# Editing a nanobody against a MipA family protein

The target is an MltA-interacting MipA family protein from Fusobacteriaceae.

Target sequence: MKNKFALIFLVCLLFSATAKGENENKITLSVGAGAITQNSIYQSEDKYETFSVPAVNLRYDNFYINYDEIGYDLYNQDGMKLGLIGKIHLGYDSDDLKDEYEAMEDRDFDFHLGLKTTYNYENFKFVTFATGDISGKSDGKTLGFEGSSRYMLINRRLYFIPAAGITYVDGNYVDYFYGVKGSEAVSGGINGGSEYRGAGDLIYGLKGTFSFIYSRDLSFQWINGVKLYGGNINNSPIVRKDYSVYTGLVVTYRFL

Starting nanobody, numbered sequentially rather than by an antibody scheme: QVQLQESGGGLVQAGGSLRLSCAASGGTDGIYAMGWFRQAPGKEREFVAASDWVEGRTYYADSVRGRFTISRDNAKNTVYLEMNSLKPEDTAVYYCAAEYLDLGGPGPTPKYEFWGQGTQVTVSS

Here is the predicted structure of the unmutated complex.
């Protein structure tokens, strides 16, 4: 995991150095780092987990990278965007689970391709997306909707960005990230030796972000939120909680 | 979405002055910088001047420093470019552009996402 983050940072730094002298009015690049603390929904040894998050935001013409999403805008006019997206969903390392779940295999991240639409109306933004795994890990599909708004609390210095969303995840998605394979159940005595197969479910999200603009180049984001998981996820023997609460701080520096 | 309207272009003799204005409307809370670019025939569009709404810093291309002054009226979401000591090489279409702060959108926005239609400035000898 560490080497992947280091490589991402190195590639971003090299790209920034190469691009700076050419089309500065068409390119934006911000790099930052943060930490997010959340309660684990899995049957993990620790109730809470904290992880570092590299922040990469790049845009070159229609192409962009935004943290865990890459995209290409196909249409972007009149407050409406339509684009192709690529996106990952993180799994878990079985070593983080309680000892009674040691027979569980790791769940590697999957990689989805899909479509996203974004509609901006006044200070509101509405996003709809549909994705499917192409990595062969989950073979999952998602369909989601998110609404968000922007409120200026201190003139161009402090903003509050509330967001709410709902995502449908299909049976394959739930099975991969939250299921228990027959072999795992038998080998580890999990779920009485019986598999737990996922079925389609809903994930609800609420988020509130405070964005502090210290200068044109330097900003801070305080991210807070909760995810609520449906019954097919929270009834899994490896799922401890039907919710996840998180808070984090990210610092971002804009190079271009 | 943000819309930009330029005004104040025209024909002026070398050594003369012009004042350009650009008013922004439509969702302007997210604008944190506005500025001016220009494009002469057969040349690439080039940066002229910009002002941010966060710190009030101003930025000038070397070719206009000392002759042009950018100012802003935050209440009207308007930026002004006072152009003095104009030279024939200042002849170009001048575009107003706005940099928008992406506060949790689907991805980073273009550096200058919103552009006006442009206003012609012609400086005669």
């Amino acid at each position: 995991m560490k080497n992947k983050f280091a490589l991402i940072f190195l590639v971003c730094l090299l790209f920034s150095a190469t691009a700076k002298g050419e089309n500065e009015n068409k390119i934006t690049l911000s790099v930052g780092a943060g930490a997010i603390t959340q309660n684990s929904i899995y049957q993990s040894e620790d109730k809470y987990e904290t992880f570092s998050v590299p922040a990469v935001n790049l845009r070159y013409d229609n192409f962009y990278i935004n943290y865990d999403e890459i995209g290409y805008d196909l249409y972007n006019q009149d407050g409406m965007k339509l684009g192709l997206i690529g996106k990952i969903h993180l799994g878990y390392d079985s070593d983080d689970l309680k000892d009674e779940y040691e027979a569980m295999e790791d769940r590697d991240f999957d990689f989805h391709l899909g479509l996203k639409t974004t509609y901006n109306y006044e200070n509101f933004k509405f996003v709809t997306f549909a994705t499917g795994d192409i990595s062969g890990k989950s073979d999952g599909k998602t369909l989601g909707f998110e609404g968000s708004s922007r409120y200026m609390l201190i003139n161009r210095r402090l903003y509050f960005i509330p967001a709410a969303g709902i995502t449908y995840v299909d049976g394959n998605y739930v099975d991969y990230f939250y299921g228990v394979k027959g072999s795992e159940a038998v080998s580890g005595g999990i779920n009485g030796g019986s598999e737990y197969r996922g079925a389609g479910d809903l994930i609800y999200g609420l988020k509130g972000t405070f964005s502090f603009i210290y200068s044109r180049d330097l900003s801070f984001q305080w991210i807070n939120g909760v995810k609520l998981y449906g019954g097919n996820i929270n009834n899994s023997p490896i799922v401890r909680k039907d919710y996840s609460v998180y808070t984090g701080l990210v610092v971002t520096y804009r190079f271009l | 979405q943000v819309q930009l309207q330029e005004s104040g272009g025209g024909l002026v003799q070398a050594g003369g002055s012009l004042r350009l204005s650009c008013a922004a409307s439509g969702g302007t809370d997210g604008i944190y910088a506005m500025g001016w670019f220009r494009q002469a025939p057969g040349k690439e569009r080039e940066f002229v001047a910009a002002s941010d709404w966060v710190e009030g810093r101003t930025y000038y291309a070397d070719s206009v420093r000392g002759r042009f002054t950018i100012s802003r009226d935050n209440a009207k979401n308007t930026v002004y470019l006072e152009m003095n000591s104009l030279k024939p090489e200042d002849t170009a279409v001048y575009y107003c552009a706005a940099e928008y702060l992406d506060l949790g959108g689907p991805g980073p926005t273009p550096k200058y996402e919103f552009w006006g239609q442009g206003t012609q400035v012609t400086v005669s000898s």

All structures and binding effects described here are computational predictions, not laboratory measurements.

## Round 1: W53F + K111E

W53F + K111E is predicted to be tolerated, with no clear gain, so the parent sequence stays. In CDR2, phenylalanine rests against target R156 as tryptophan did. In CDR3, K111 lay against target N25 and T28, near the positive R254. The pose shifts, and glutamate forms a salt bridge with target K125 and hydrogen bonds with N120 and the K81 backbone. Binder E99 loses its salt bridge to target R216, so gains and losses may cancel.

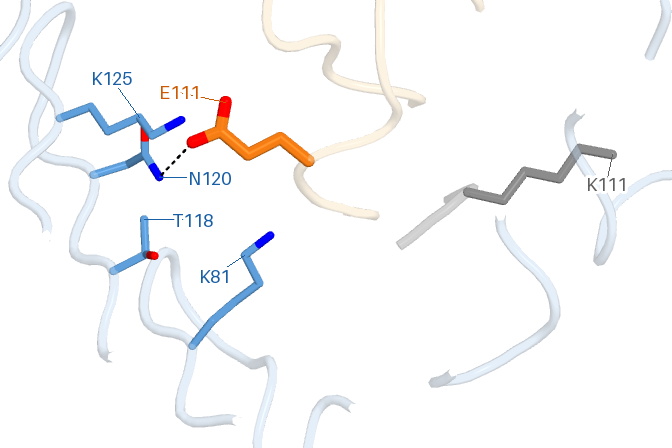
K111E near target K81, N120 and K125, with the old binder overlaid on the new pose (old side chain gray, new one orange, target residues blue). Throughout, dashed lines are the polar contacts of just the one model drawn; the text follows the consensus of the predictions, so the two can differ.

## Round 2: D29W + L103S

D29W + L103S comes out behind in the prediction. In CDR1, D29 touched target M152 and made a backbone hydrogen bond to Y159. Tryptophan spreads across target N123, R150, M152 and Y159, and bonds through its backbone to R156. In CDR3, serine gains a backbone hydrogen bond to target S211 but gives up leucine's packing against R150, Y159 and I161. Losing that nonpolar cover may be costly, though either edit could be responsible.

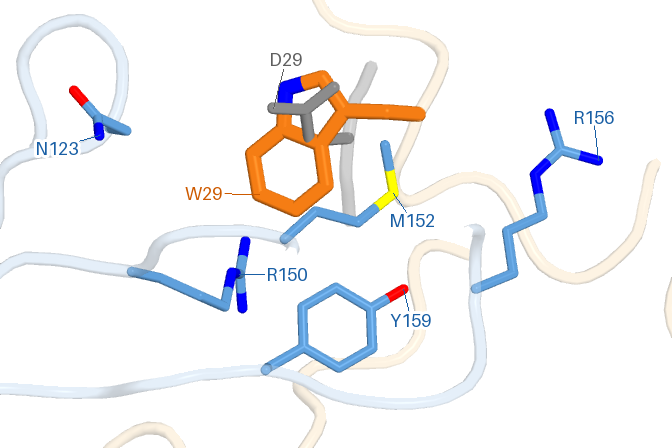
D29W among target N123, R150, M152, R156 and Y159.

## Round 3: V54A + Y100F

V54A + Y100F is expected to hurt, and the variant cannot be placed reliably. In the parent sequence, V54 of CDR2 sits against target I213 and S215, while Y100 of CDR3 lies along target R150 and hydrogen bonds to it. Alanine offers less packing surface and phenylalanine lacks the hydroxyl, so either loss could matter.

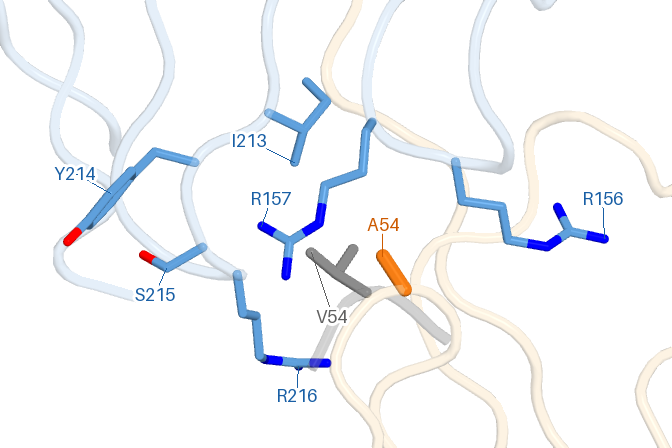
V54A overlaid on the earlier pose, near target I213, S215 and R216.

## Round 4: I31G

I31G is predicted to be severely damaging and leaves the binding mode uncertain. This CDR1 residue made a backbone hydrogen bond to target R156. Glycine could still make that bond, so the contact alone does not explain the result. Its flexibility may unsettle the loop.

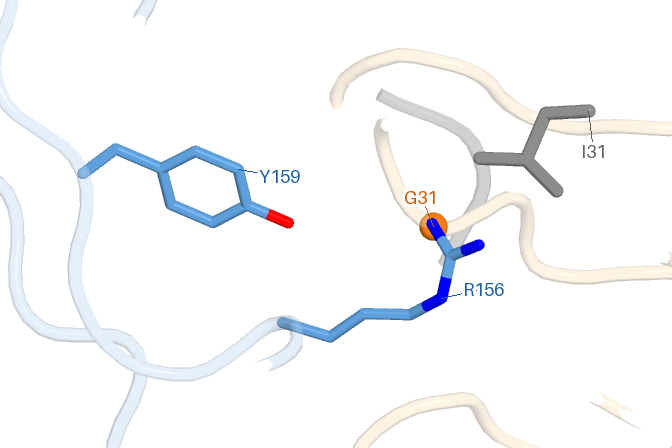
I31G overlaid on the earlier pose, beside target R156 and Y159.

## Round 5: Y32D

Y32D ranks worse. The CDR1 tyrosine hydrogen bonded to target R254, and aspartate replaces that bond with a salt bridge. Although the charges match, the new pairing may not repay the cost of stripping water from a carboxylate or losing the aromatic ring.

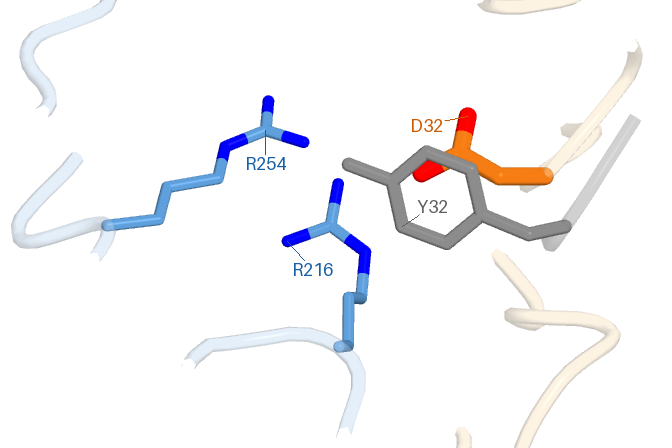
Y32D with target R216 and R254.

## Round 6: R57N + E99D

R57N + E99D falls far behind in the prediction, with no dependable pose. Binder R57, in CDR2, only grazed target R216 and D217, whereas E99, in CDR3, formed salt bridges with target R216 and R254. Aspartate keeps the charge but is one carbon shorter. Lost reach is a plausible cause, although R57N may also contribute.

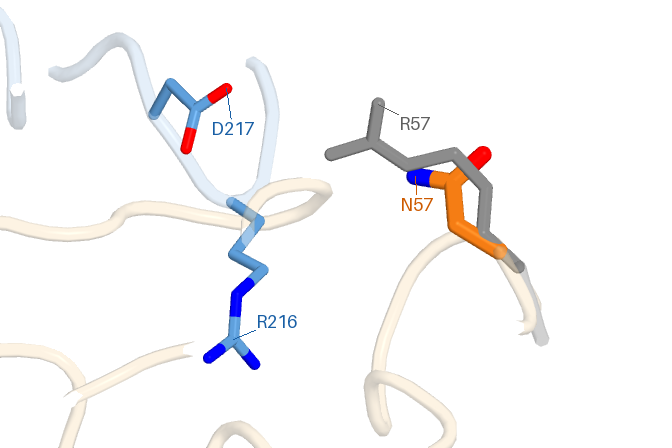
R57N overlaid on the earlier pose, near target R216 and D217.

## Round 7: P108V

P108V is predicted to be advantageous and becomes the parent sequence. The CDR3 proline lay against target N57, L58, R59, Y64 and N66. Valine keeps the packing with Y64 and N66 and the backbone hydrogen bond to R59. Elsewhere, binder E99 settles against target R216 and binder Y112 hydrogen bonds to it, while binder K111 leaves target N25 and T28. Since valine itself touches less of the target, the benefit may come from freeing the loop of proline's constraint.

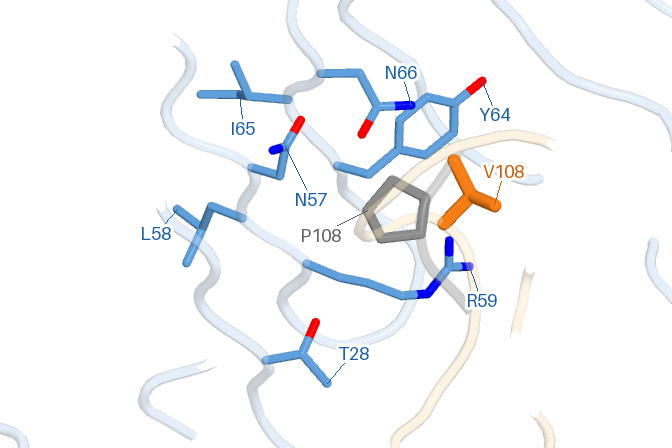
P108V near target N57, L58, R59, Y64 and N66.

## Round 8: I31L + V108I

I31L + V108I is expected to hurt. Leucine preserves the CDR1 backbone bond to target R156. Isoleucine in CDR3 loses valine's contacts with target R59, Y64 and N66 and merely brushes S30 and I213. Binder E99 also stops packing against target R216. The larger side chain may displace the loop, but the two edits are not separated.

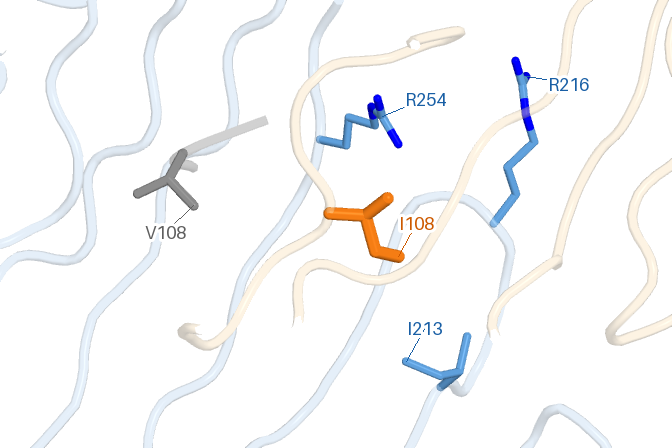
V108I with the old binder overlaid on the new pose, near target I213, R216 and R254.

## Round 9: D52N + V108P

D52N + V108P ranks far worse. In CDR2, D52 lay against target R216, which the neutral asparagine hardly reaches. The restored CDR3 proline contacts target N57, L58, R59 and N66 but lacks valine's backbone bond to R59. Binder E99 loses its packing with target R216, and binder Y112 its hydrogen bond there. Undoing round 7 probably explains part of the drop, and removing an acid beside an arginine may deepen it.

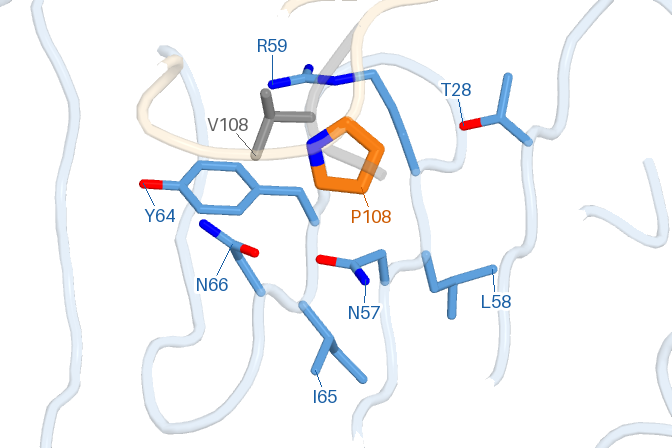
V108P near target N57, L58, R59, Y64 and N66.

## Round 10: V54I + V108P

V54I + V108P comes out behind in the prediction. In CDR2, isoleucine keeps valine's contacts with target I213 and S215 and its backbone bond to R157, but no longer packs against R157. Proline matches the contacts of V108 with target R59, Y64 and N66, yet binder E99 again loses its packing with target R216. The return to proline could account for the decline, leaving the effect of V54I unclear.

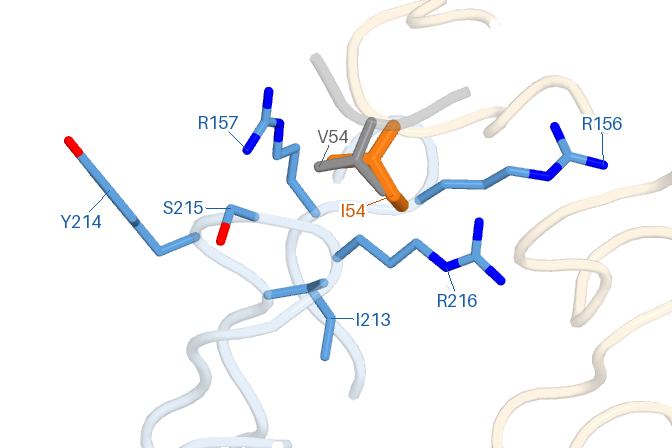
V54I near target R157, I213 and S215.

## Round 11: P110R + K111R

P110R + K111R is predicted to be strongly advantageous, and both CDR3 edits enter the parent sequence. The pose shifts. P110 touched target R59, whereas R110 lies along target R254 and makes hydrogen bonds involving the backbone with R216 and R254. K111 had a salt bridge to target E22, a hydrogen bond to the G21 backbone and contact with R254. R111 instead rests against target R59, near K81.

Binder G27 gains a backbone bond to target R150, as do binder G105 and G107 to target Q221, while binder V54 leaves target I213 and S215. Both new arginines sit near positive charges, so the gain more likely reflects packing and hydrogen bonding in the new pose than charge attraction. Neither edit can be credited alone.

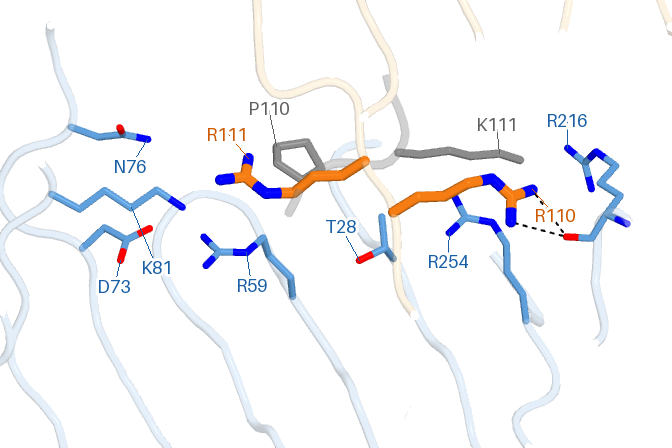
P110R + K111R among target R59, K81, R216 and R254.

## Round 12: D102L + R111D

D102L + R111D is expected to hurt badly, and no trustworthy pose emerges. Within CDR3, D102 made only slight contact with target K125, and R111 leaned on target R59 near K81. An acid at 111 might seem to suit those basic neighbors, but aspartate may be too short to replace arginine's packing. D102L could also be responsible.

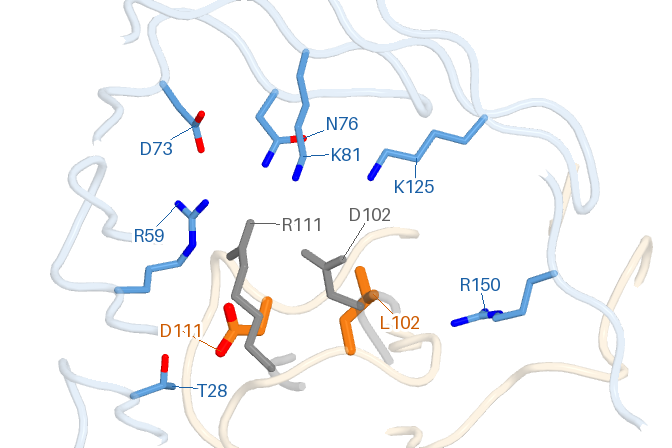
D102L + R111D with target R59, K81, K125 and R150.

## Round 13: D29K + L101R

D29K + L101R ranks far worse and cannot be positioned with confidence. D29 in CDR1 touched target M152 and made backbone bonds to R156 and Y159, while L101 in CDR3 rested on target Y159. Both edits add positive charge near a patch containing target R150 and R156, so repulsion is plausible, as is the loss of leucine's fit.

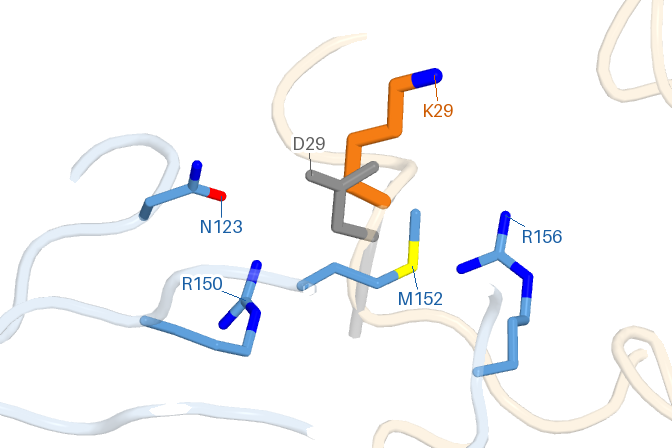
D29K overlaid on the earlier pose, near target R150, M152 and R156.

## Round 14: W53F

W53F alone is predicted to be tolerated, without displacing the parent sequence. Either CDR2 ring lies against target R156, suggesting that the smaller aromatic is enough beside this arginine. Framework Q1 of the binder loses contact with target D78 at no evident cost.

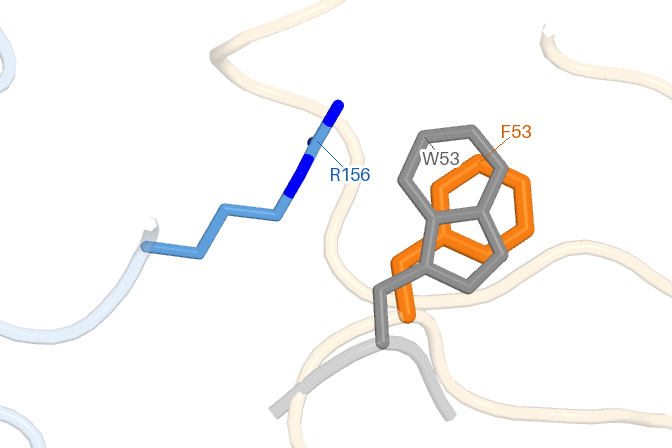
W53F beside target R156.

## Round 15: Y59R

Y59R comes out level in the prediction and is not kept. The CDR2 tyrosine scarcely touched target R216. Arginine lies against it and forms a salt bridge with target E24, while binder Y112 gains contact with target N25. Repulsion from R216 may offset these gains.

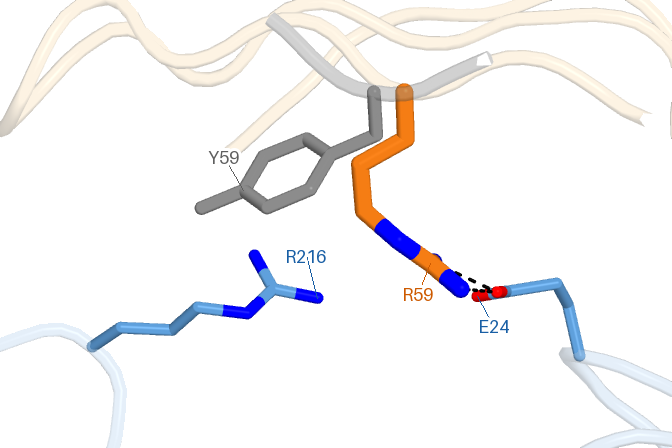
Y59R with target E24 and R216.

## What this target wants from a binder

The best design carries P108V + P110R + K111R and ranks far better than the start, with a confidently predicted interface.

Final sequence: QVQLQESGGGLVQAGGSLRLSCAASGGTDGIYAMGWFRQAPGKEREFVAASDWVEGRTYYADSVRGRFTISRDNAKNTVYLEMNSLKPEDTAVYYCAAEYLDLGGPGVTRRYEFWGQGTQVTVSS

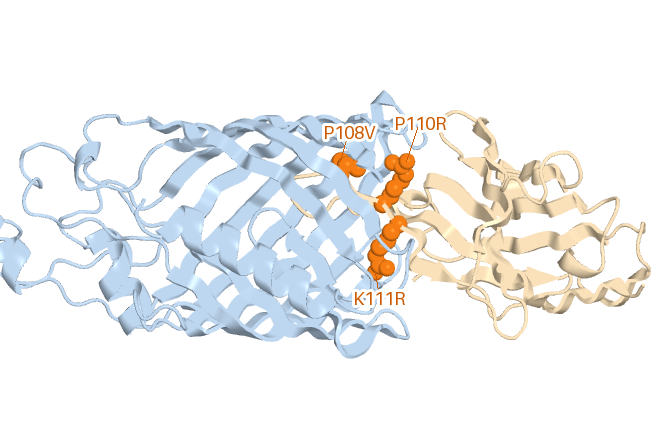
The final complex, with the target pale blue, the binder pale orange and side chains changed from the start as orange spheres.

The predictions favor a CDR3 with valine rather than proline at 108 and arginines together at 110 and 111. In the final pose, V108 meets target S219 and Q221, R110 meets target R216 and R254, and R111 meets target R59. Binder G105 and G107 add backbone bonds to target Q221, and binder E99 and E113 pair with target R254 and K81, respectively.

The patch around target R150, R156 and Y159 takes backbone bonds from CDR1, a hydrogen bond from binder Y100, packing from leucines at binder 101 and 103, and an aromatic ring at binder 53, where tryptophan and phenylalanine serve about equally.

The predictions most clearly disfavor glycine at binder 31 and aspartate at 32. Paired edits also suggest caution about shortening binder V54, E99 or L103, neutralizing D52, enlarging V108, or adding positive charge at 29 and 101. Although the site is rich in basic residues, a new salt bridge does not by itself ensure better predicted binding.